# Side-chain preferences of an antibody Fv against a YdeI/OmpD-associated protein

The target is a YdeI/OmpD-associated family protein from Lactobacillaceae, and the sequence used here may represent a single domain of it. The binding site is a mostly helical surface on which glutamates lie beside threonines and nonpolar side chains.

Target sequence: MSTAPLSSFEKNIPAVTELLAVDAELQTFFVALTPGYQREWARFIFGTKAQATKERHIEVMKTVFRAGYKSKRAYDSRPDK

The binder is an antibody Fv with this starting sequence: VH: QVQLQESGPGLVKPSETLSLTCTVSGFSISNNVWHWVRQAPGKGLEWLGVISVSGFTRYNTPFTSRLTISVDTSKNQFSLKLSSVTAADTAVYYCARMQSLYFDHWGQGTLVTVSS VL: EIVLTQSPDFQSVTPKEKVTITCRASQSVNKFLHWYQQKPDQSPKLLIKHVSESASGIPSRFSGSGSGTDFTLTINSLEAEDAATYYCQQGLITPITFGQGTKLEIK

Co-folded model of the target and the binder:
């Protein structure tokens, strides 16, 4: 995880929104999150330098949203279905 | 090709529940996200909320205690219920489809009057 | 909540004139700013999406510009059928919000 403060990723929130443009449901889900969750996702994606890691993290985010969770923490702690 | 049409009673008594349905044709409701917007006579546009087929909803802050949006995929419809209405809820109600965070299709609108 | 403030609220205009309507956001909306036209007794119609992209079938006299917090809708040569109320809308942050509207009338 990046060592930069969470607030420094506020500027990356629009880029996360654009990454989701092909999926209206996921894009709307993200836009409806609180700014705190949005900054955490922005840091998760843009707080890494390797392109392959960014791509993997984008897919993790989509998976978490499709499962209906607002954060990776909640998703990782989910009860068995 | 996509068409949206609002339907429901045009007159609702104070304290009762306003109930509207939007019928979508020319497009599967499962493939997008769906919104309600209203406009009081002579006033501007006010966003009410959104639903996706997966059941995600978000409501504008003043309506969180009174508004329910639901979807019926078998009928290709989504619906609005607004409880405990007053004269302030008199408005034209629009259903709309969102694409890339703008509204690309709007229903015709239906006037709902709240009066004794 | 992002407040969108349009200017002017009302303008009486002569055909063939250039008309400029502004929309100012209380915080940056990036490129997620859109414009609608609403004629009396009709539903809103999308004119411009993402600041400057024309919607399908919109006459070339309509254009949009701006960035961040300050946006403009321009009608380069007003026609009589352009008498309507115009709204800006932001989609970046819920709740989705609209400007208060700008009413154009033909003189």
């Amino acid at each position: 995880m990046s060592t930069a403060p969470l607030s420094s990723f506020e500027k990356n929130i629009p880029a996360v929104t654009e990454l989701l443009a092909v999926d209206a449901e996921l894009q709307t889900f993200f836009v409806a999150l609180t700014p705190g969750y949005q900054r955490e996702w922005a840091r998760f994606i843009f707080g890494t330098k390797a392109q392959a890691t960014k791509e993997r993290h984008i897919e993790v985010m989509k998976t978490v949203f499709r499962a209906g969770y607002k954060s990776k923490r909640a998703y990782d702690s989910r009860p068995d279905k | 090709q996509v068409q949206l049409q609002e339907s429901g009673p045009g007159l609702v008594k104070p304290s009762e529940t306003l109930s509207l349905t939007c019928t979508v044709s020319g497009f599967s409701i499962s493939n997008n996200v769906w919104h309600w917007v209203r406009q009081a006579p002579g006033k501007g546009l006010e966003w009410l909320g959104v639903i996706s087929v997966s059941g995600f909803t978000r409501y504008n802050t003043p309506f969180t205690s009174r508004l329910t949006i639901s979807v019926d995929t078998s009928k290709n419809q989504f619906s609005l219920k607004l409880s405990s209405v007053t004269a302030a809820d008199t408005a034209v109600y629009y259903c709309a489809r969102m694409q890339s965070l703008y509204f690309d299709h709007w229903g015709q609108g239906t006037l709902v009057t709240v009066s004794s | 909540e992002i407040v969108l403030t349009q200017s002017p609220d009302f303008q009486s205009v002569t055909p063939k004139e250039k008309v400029t309507i502004t929309c100012r956001a209380s915080q940056s909306v990036n490129k997620f700013l859109h414009w609608y036209q609403q004629k009396p007794d009709q539903s809103p119609k999308l004119l411009i999406k993402h600041v400057s992209e024309s919607a399908s079938g919109i006459p070339s006299r309509f254009s949009g510009s701006g960035s961040g917090t300050d946006f403009t809708l321009t009608i380069n040569s007003l026609e009589a059928e352009d008498a309507a109320t115009y709204y800006c809308q932001q989609g970046l942050i819920t709740p989705i919000t609209f400007g208060q509207g700008t009413k154009l009338e033909i003189k």

Binder residues carry the prefix VH or VL, and numbering is sequential along each chain. All structures and binding outcomes are computational predictions, not measurements.

In the starting model, VH faces the target between A24 and A32, with CDR-H2 hydrogen bonding to target E25 and the backbone of A32. In VL, CDR-L1 meets target P14, T17 and E18, while CDR-L3 reaches target V31 and A32. Each mutant is built on and compared with the reference, meaning the best design so far.

## 1. VL F to I at position 32

With F changed to I at VL position 32, predicted affinity appears lower than that of the reference. In CDR-L1, VL F32 rests against target T17 and E18. The mutant yields no reliable bound structure, so its contacts are unknown. Isoleucine is also hydrophobic, but its branched side chain may be a poor substitute for a flat ring lying along a helix. The starting design remains the reference.

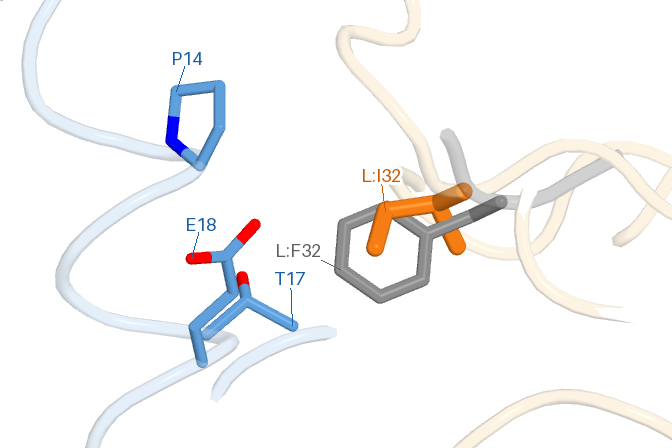
VL F to I at position 32, with the old side chain in gray, the new one in orange, and target P14, T17 and E18 in blue. The close-ups each come from a single predicted structure, whose polar contacts are dashed; the text follows the consensus of the predictions, so the two can differ.

## 2. VH S to L at position 100

Taken alone, S to L at VH position 100 is predicted to loosen binding. The serine, in CDR-H3, only grazes target A21 and Q27, and the leucine mutant cannot be placed on the target with confidence. Sparse contact need not mean spare room: leucine may crowd the interface or disturb the loop. Serine stays.

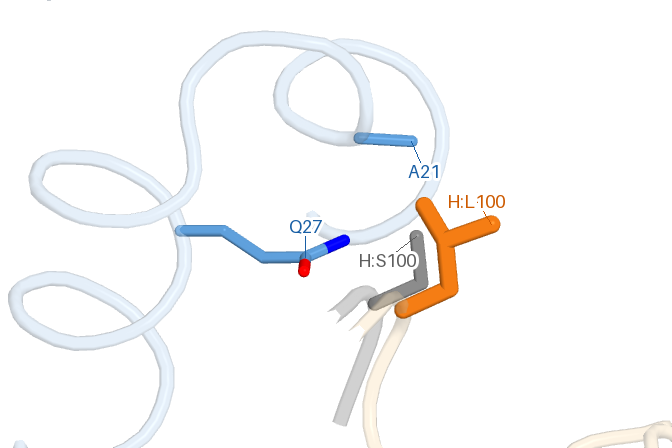
VH S to L at position 100, beside target A21 and Q27.

## 3. VH S to L at position 52

Within CDR-H2, S to L at VH position 52 favors binding in the model. The serine lies against target E25 and hydrogen bonds to it. Leucine gives up that bond, and the one from VH S54 to target E25 also disappears, but its packing extends from E25 to target T28 and F29. Covering this partly nonpolar patch plausibly outweighs the polar losses. This mutant becomes the reference.

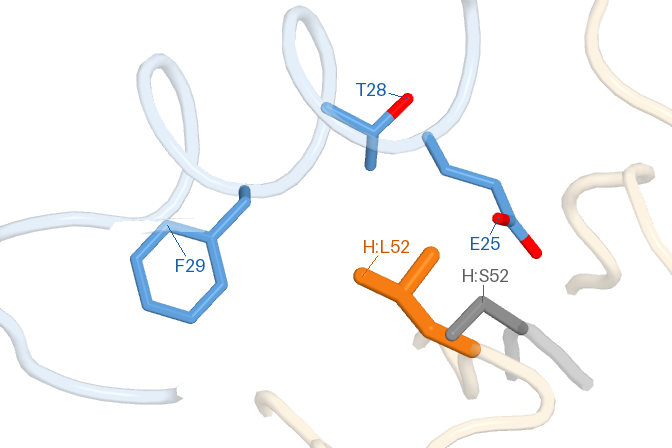
VH S to L at position 52, with target E25, T28 and F29.

## 4. VH V to N at position 53

The computed verdict on V to N at VH position 53 is that binding holds about steady. This CDR-H2 valine makes marginal contact with target E25, whereas asparagine packs against the glutamate and hydrogen bonds to it through both backbone and side chain. Polar groups must shed water to pair with each other, a cost that may cancel the gain here. The mutation is not kept.

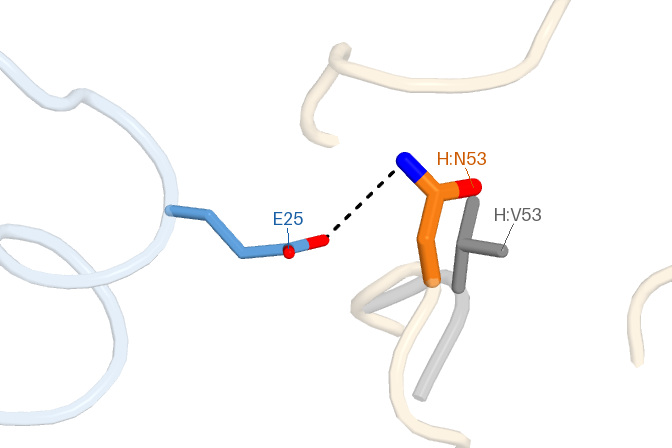
VH V to N at position 53, next to target E25.

## 5. VH V to N at position 50

With V changed to N at VH position 50, modelled affinity appears far lower than that of the reference. Here the CDR-H2 valine only brushes target T28, and no dependable complex emerges for the mutant. So slight a contact does not explain so large a loss. Valine may instead support the surrounding binding surface in a way that a polar amide cannot. It is retained.

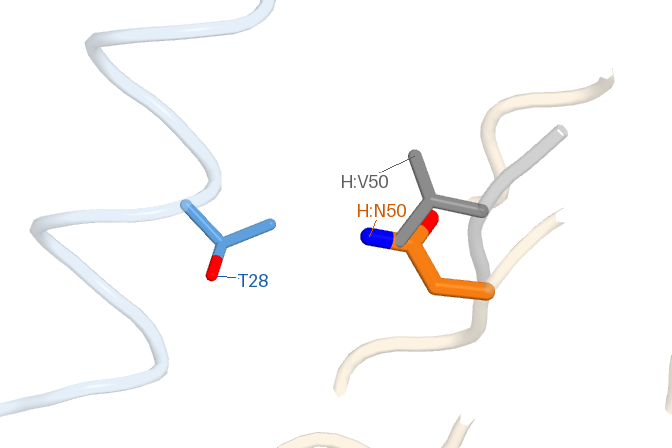
VH V to N at position 50, near target T28.

## 6. VH V to S at position 53

On its own, V to S at VH position 53 is expected to tighten binding. In place of valine's glancing contact, serine hydrogen bonds to target E25 through its backbone and its hydroxyl. Asparagine makes the same kinds of bond without benefit, so bonding alone cannot be the explanation. The smaller serine may reach the carboxylate with less crowding or less loss of flexibility. VH S53 joins VH L52 in the reference.

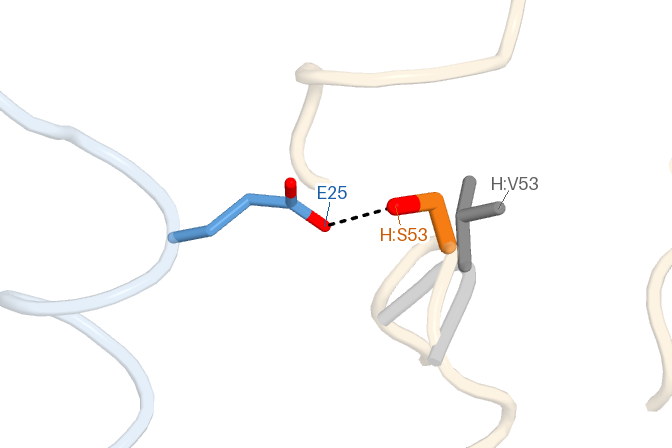
VH V to S at position 53, with target E25.

## 7. VH R to Y at position 58

Within CDR-H2, R to Y at VH position 58 has a roughly neutral influence on predicted binding. Arginine lies against target A32 and hydrogen bonds to its backbone, while tyrosine keeps only the packing. Elsewhere, VH V50 settles against target T28 and VL T94 gains a hydrogen bond to the backbone of target V31. These gains may offset the lost bond, or that bond may be worth little. The reference keeps arginine.

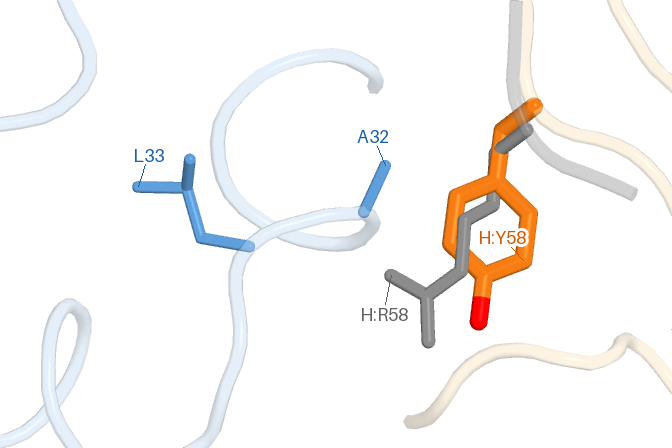
VH R to Y at position 58, alongside target A32 and L33.

## 8. VL L to A at position 92

For L to A at VL position 92, the prediction is essentially steady binding. The CDR-L3 leucine sits against target P14. Alanine loses this contact and only skims target V31, and VL F32 no longer packs against target E18. Neither lost contact seems to contribute much. The reference is unchanged.

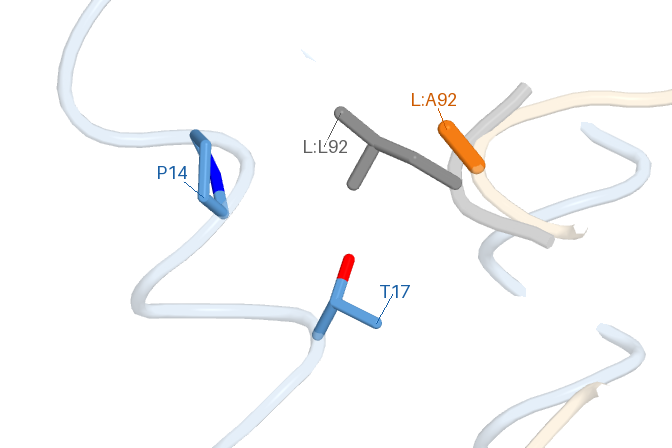
VL L to A at position 92, with target P14 and T17.

## 9. VH V to N at position 50, with VH S53 present

When V to N at VH position 50 is made in the reference carrying VH S53, predicted affinity is again far lower. Asparagine, like valine, hardly reaches target T28, but VL T94 loses its packing against target V31 and A32. This effect on the other chain suggests that VH V50 helps hold CDR-L3 against the target. Valine stays.

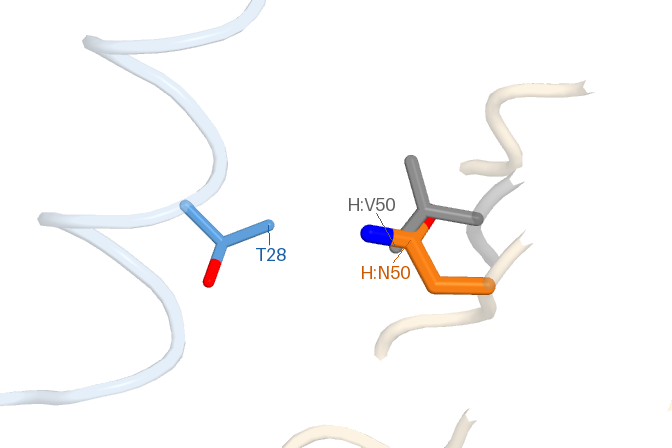
VH V to N at position 50, shown with target T28.

## 10. VH S to Y at position 53

Taken alone, the mutant with S to Y at VH position 53 may well bind less tightly than the reference, according to the model. The hydrogen bond from the binder backbone to target E25 survives, but the side-chain bond is lost. Tyrosine carries its hydroxyl at the far end of a rigid ring, probably too distant for a carboxylate so close to the loop. Serine is retained.

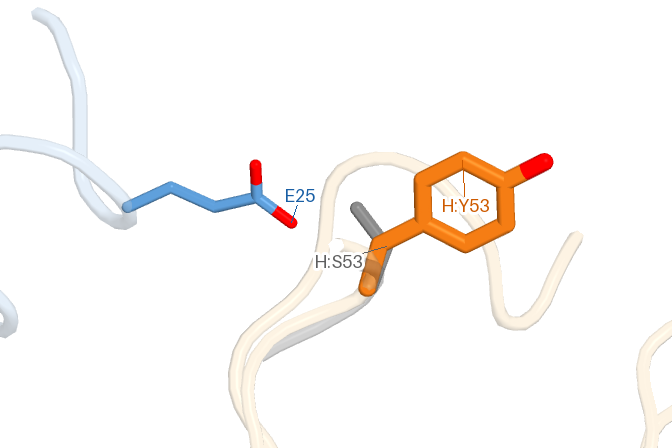
VH S to Y at position 53, beside target E25.

## 11. VL L to F at position 92

Within CDR-L3, L to F at VL position 92 is about neutral for computed binding. Phenylalanine preserves leucine's contact with target P14 and adds target I13. VL T94 gains a backbone-to-backbone hydrogen bond with target V31, while VL F32 loses its packing against target E18. Since alanine, leucine and phenylalanine fare alike, side-chain size seems to matter little here. Leucine remains.

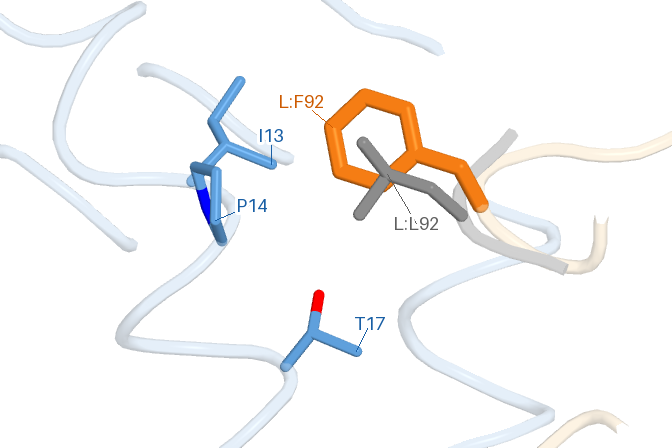
VL L to F at position 92, with target I13, P14 and T17.

## 12. VL T to M at position 94

The predicted verdict on T to M at VL position 94 is greatly improved binding. Both side chains pack from CDR-L3 against target V31 and A32, so the identity of the partners does not explain the gain. Methionine is longer, more flexible and less polar, and it may fit this hydrophobic patch more closely without burying a hydroxyl. VL M94 is carried forward with VH L52 and VH S53.

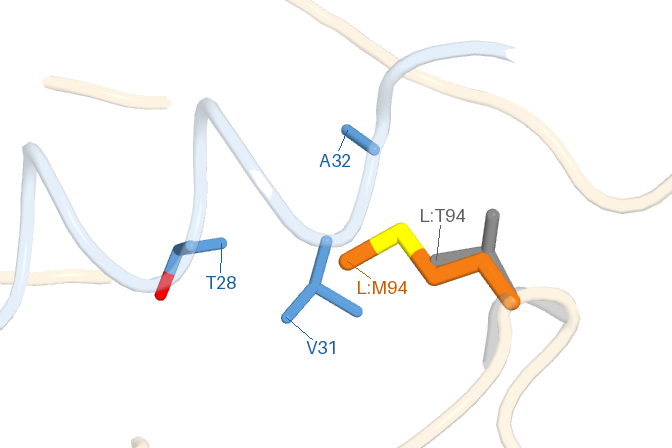
VL T to M at position 94, near target T28, V31 and A32.

## 13. VH N to G at position 31

With N changed to G at VH position 31, computed affinity seems much the same as that of the reference. The CDR-H1 asparagine has only a faint contact with target E25, whereas glycine forms a backbone hydrogen bond to it. Added loop flexibility may offset whatever that bond provides. The mutation is not adopted.

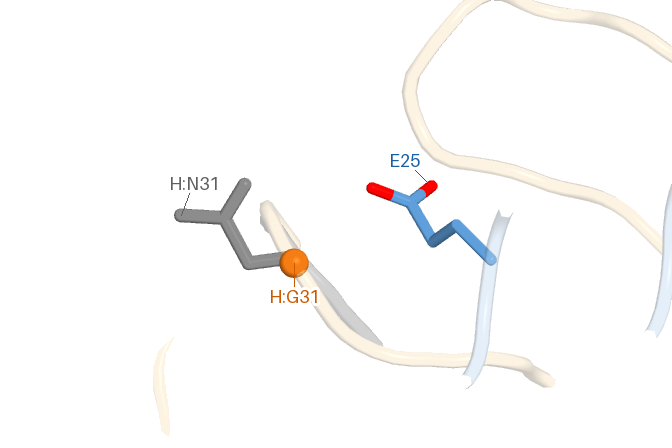
VH N to G at position 31, with target E25.

## 14. VH N to K at position 32

By itself, N to K at VH position 32 is expected to leave binding about as tight as before. Both residues sit in CDR-H1 at the fringe of target E25, and lysine forms no salt bridge with it. Meanwhile, the salt bridge between VL K31 and target E18 is lost. A positive charge placed near a glutamate does not necessarily pair with it. Asparagine stays.

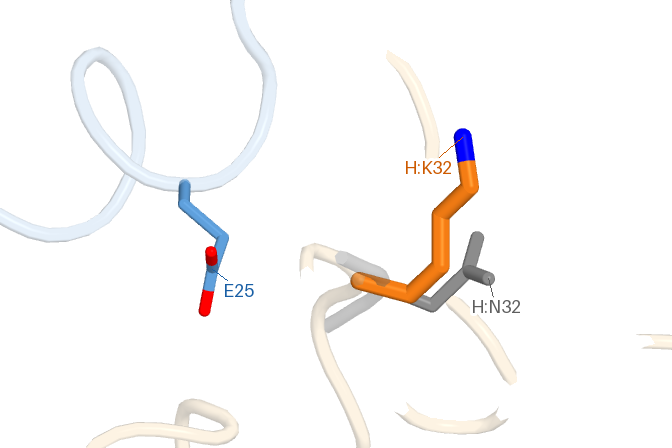
VH N to K at position 32, near target E25.

## 15. VL K to S at position 31

Within CDR-L1, K to S at VL position 31 has little influence on modelled binding. Lysine packs against target E18 and forms a salt bridge with it, while serine scarcely reaches it. As with the preceding mutant, the bridge appears dispensable, perhaps because water solvates the separated charges about as well. The reference keeps lysine.

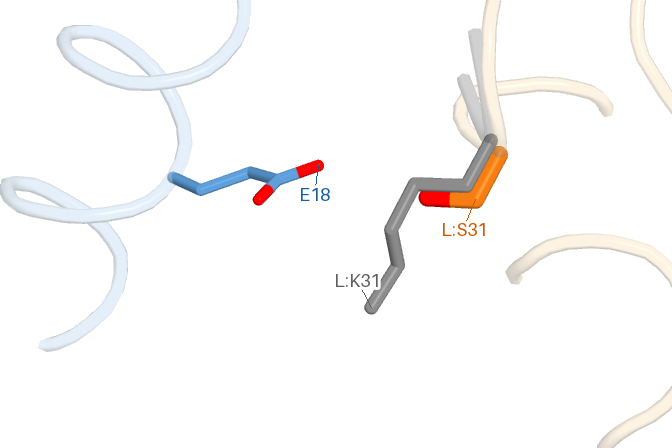
VL K to S at position 31, beside target E18.

## 16. VH R to Q at position 58

For R to Q at VH position 58, the computed verdict is little change in binding. Glutamine maintains the packing against target A32 but lacks arginine's hydrogen bond to its backbone. No new contact compensates, which suggests that this bond contributes little and that the tyrosine mutant has little to make up for. Arginine remains.

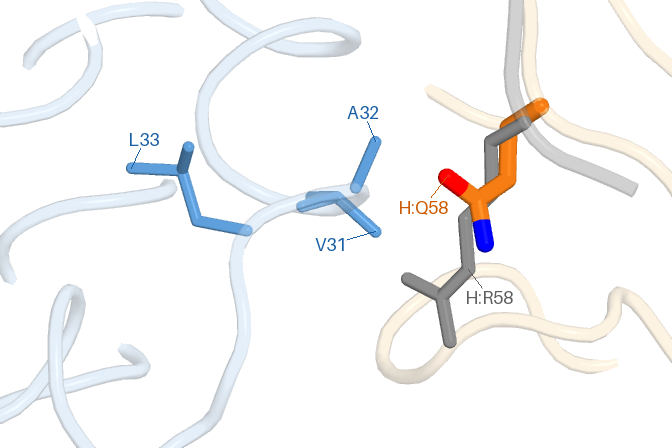
VH R to Q at position 58, with target V31, A32 and L33.

## 17. VH L to W at position 52

With L changed to W at VH position 52, predicted affinity appears lower than that of the reference. Tryptophan retains leucine's contacts with target E25, T28 and F29, reaches target A32, and hydrogen bonds to the backbone of target E25. However, VH S53 loses its backbone hydrogen bond to that glutamate, and VH F56 exchanges target A32 for target G68. The bulky indole seems to gain contacts at its neighbors' expense. Leucine is retained.

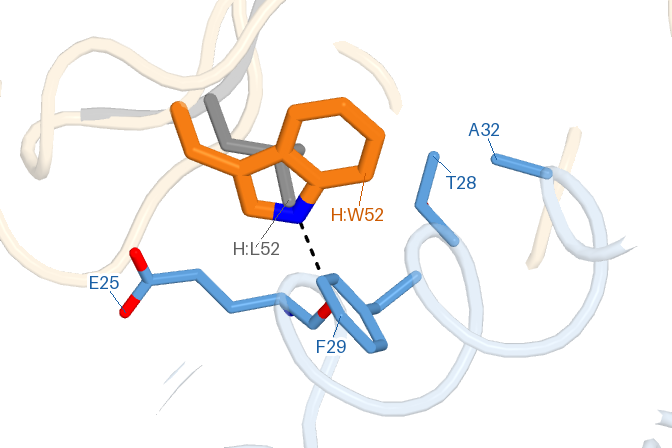
VH L to W at position 52, with target E25, T28, F29 and A32.

## The highest-ranked design and the preferences of the site

The best design of the series combines S to L at VH position 52, V to S at VH position 53 and T to M at VL position 94. It is predicted to bind far better than the starting design, and its interface is modelled with confidence.

Final sequence: VH: QVQLQESGPGLVKPSETLSLTCTVSGFSISNNVWHWVRQAPGKGLEWLGVILSSGFTRYNTPFTSRLTISVDTSKNQFSLKLSSVTAADTAVYYCARMQSLYFDHWGQGTLVTVSS VL: EIVLTQSPDFQSVTPKEKVTITCRASQSVNKFLHWYQQKPDQSPKLLIKHVSESASGIPSRFSGSGSGTDFTLTINSLEAEDAATYYCQQGLIMPITFGQGTKLEIK

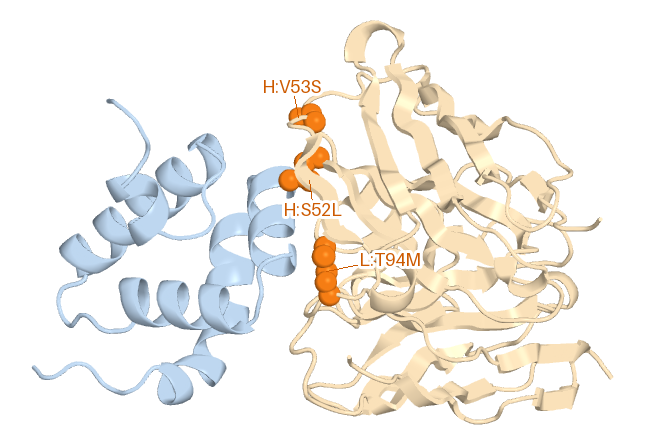
The whole final complex, with the target in pale blue, the binder in pale orange, and the side chains that differ from the start as orange spheres.

The predictions favor well-fitted nonpolar side chains over the target surface from T28 to A32. Methionine at VL position 94, against target V31 and A32, gives the largest predicted gain. At VH position 52, leucine suits target E25, T28 and F29 better than either the small serine or the bulky tryptophan. Beside it, VH position 53 is best served by a small hydrogen-bond donor to target E25, with serine ahead of valine, asparagine and tyrosine. VH V33, VH F56 and VH L101 also pack against this part of the target, although no mutant tests their importance.

The predictions also favor keeping the aromatic VL F32 against target T17, the small VH S100, and above all the nonpolar VH V50, despite its minimal direct contact. VH positions 31, 32 and 58 and VL positions 31 and 92 tolerate the replacements tried, and an added hydrogen bond or a retained salt bridge is no assurance of better predicted binding. The changes to avoid, according to the models, are asparagine at VH position 50, isoleucine in place of the ring at VL position 32, and excess bulk at VH positions 52, 53 and 100.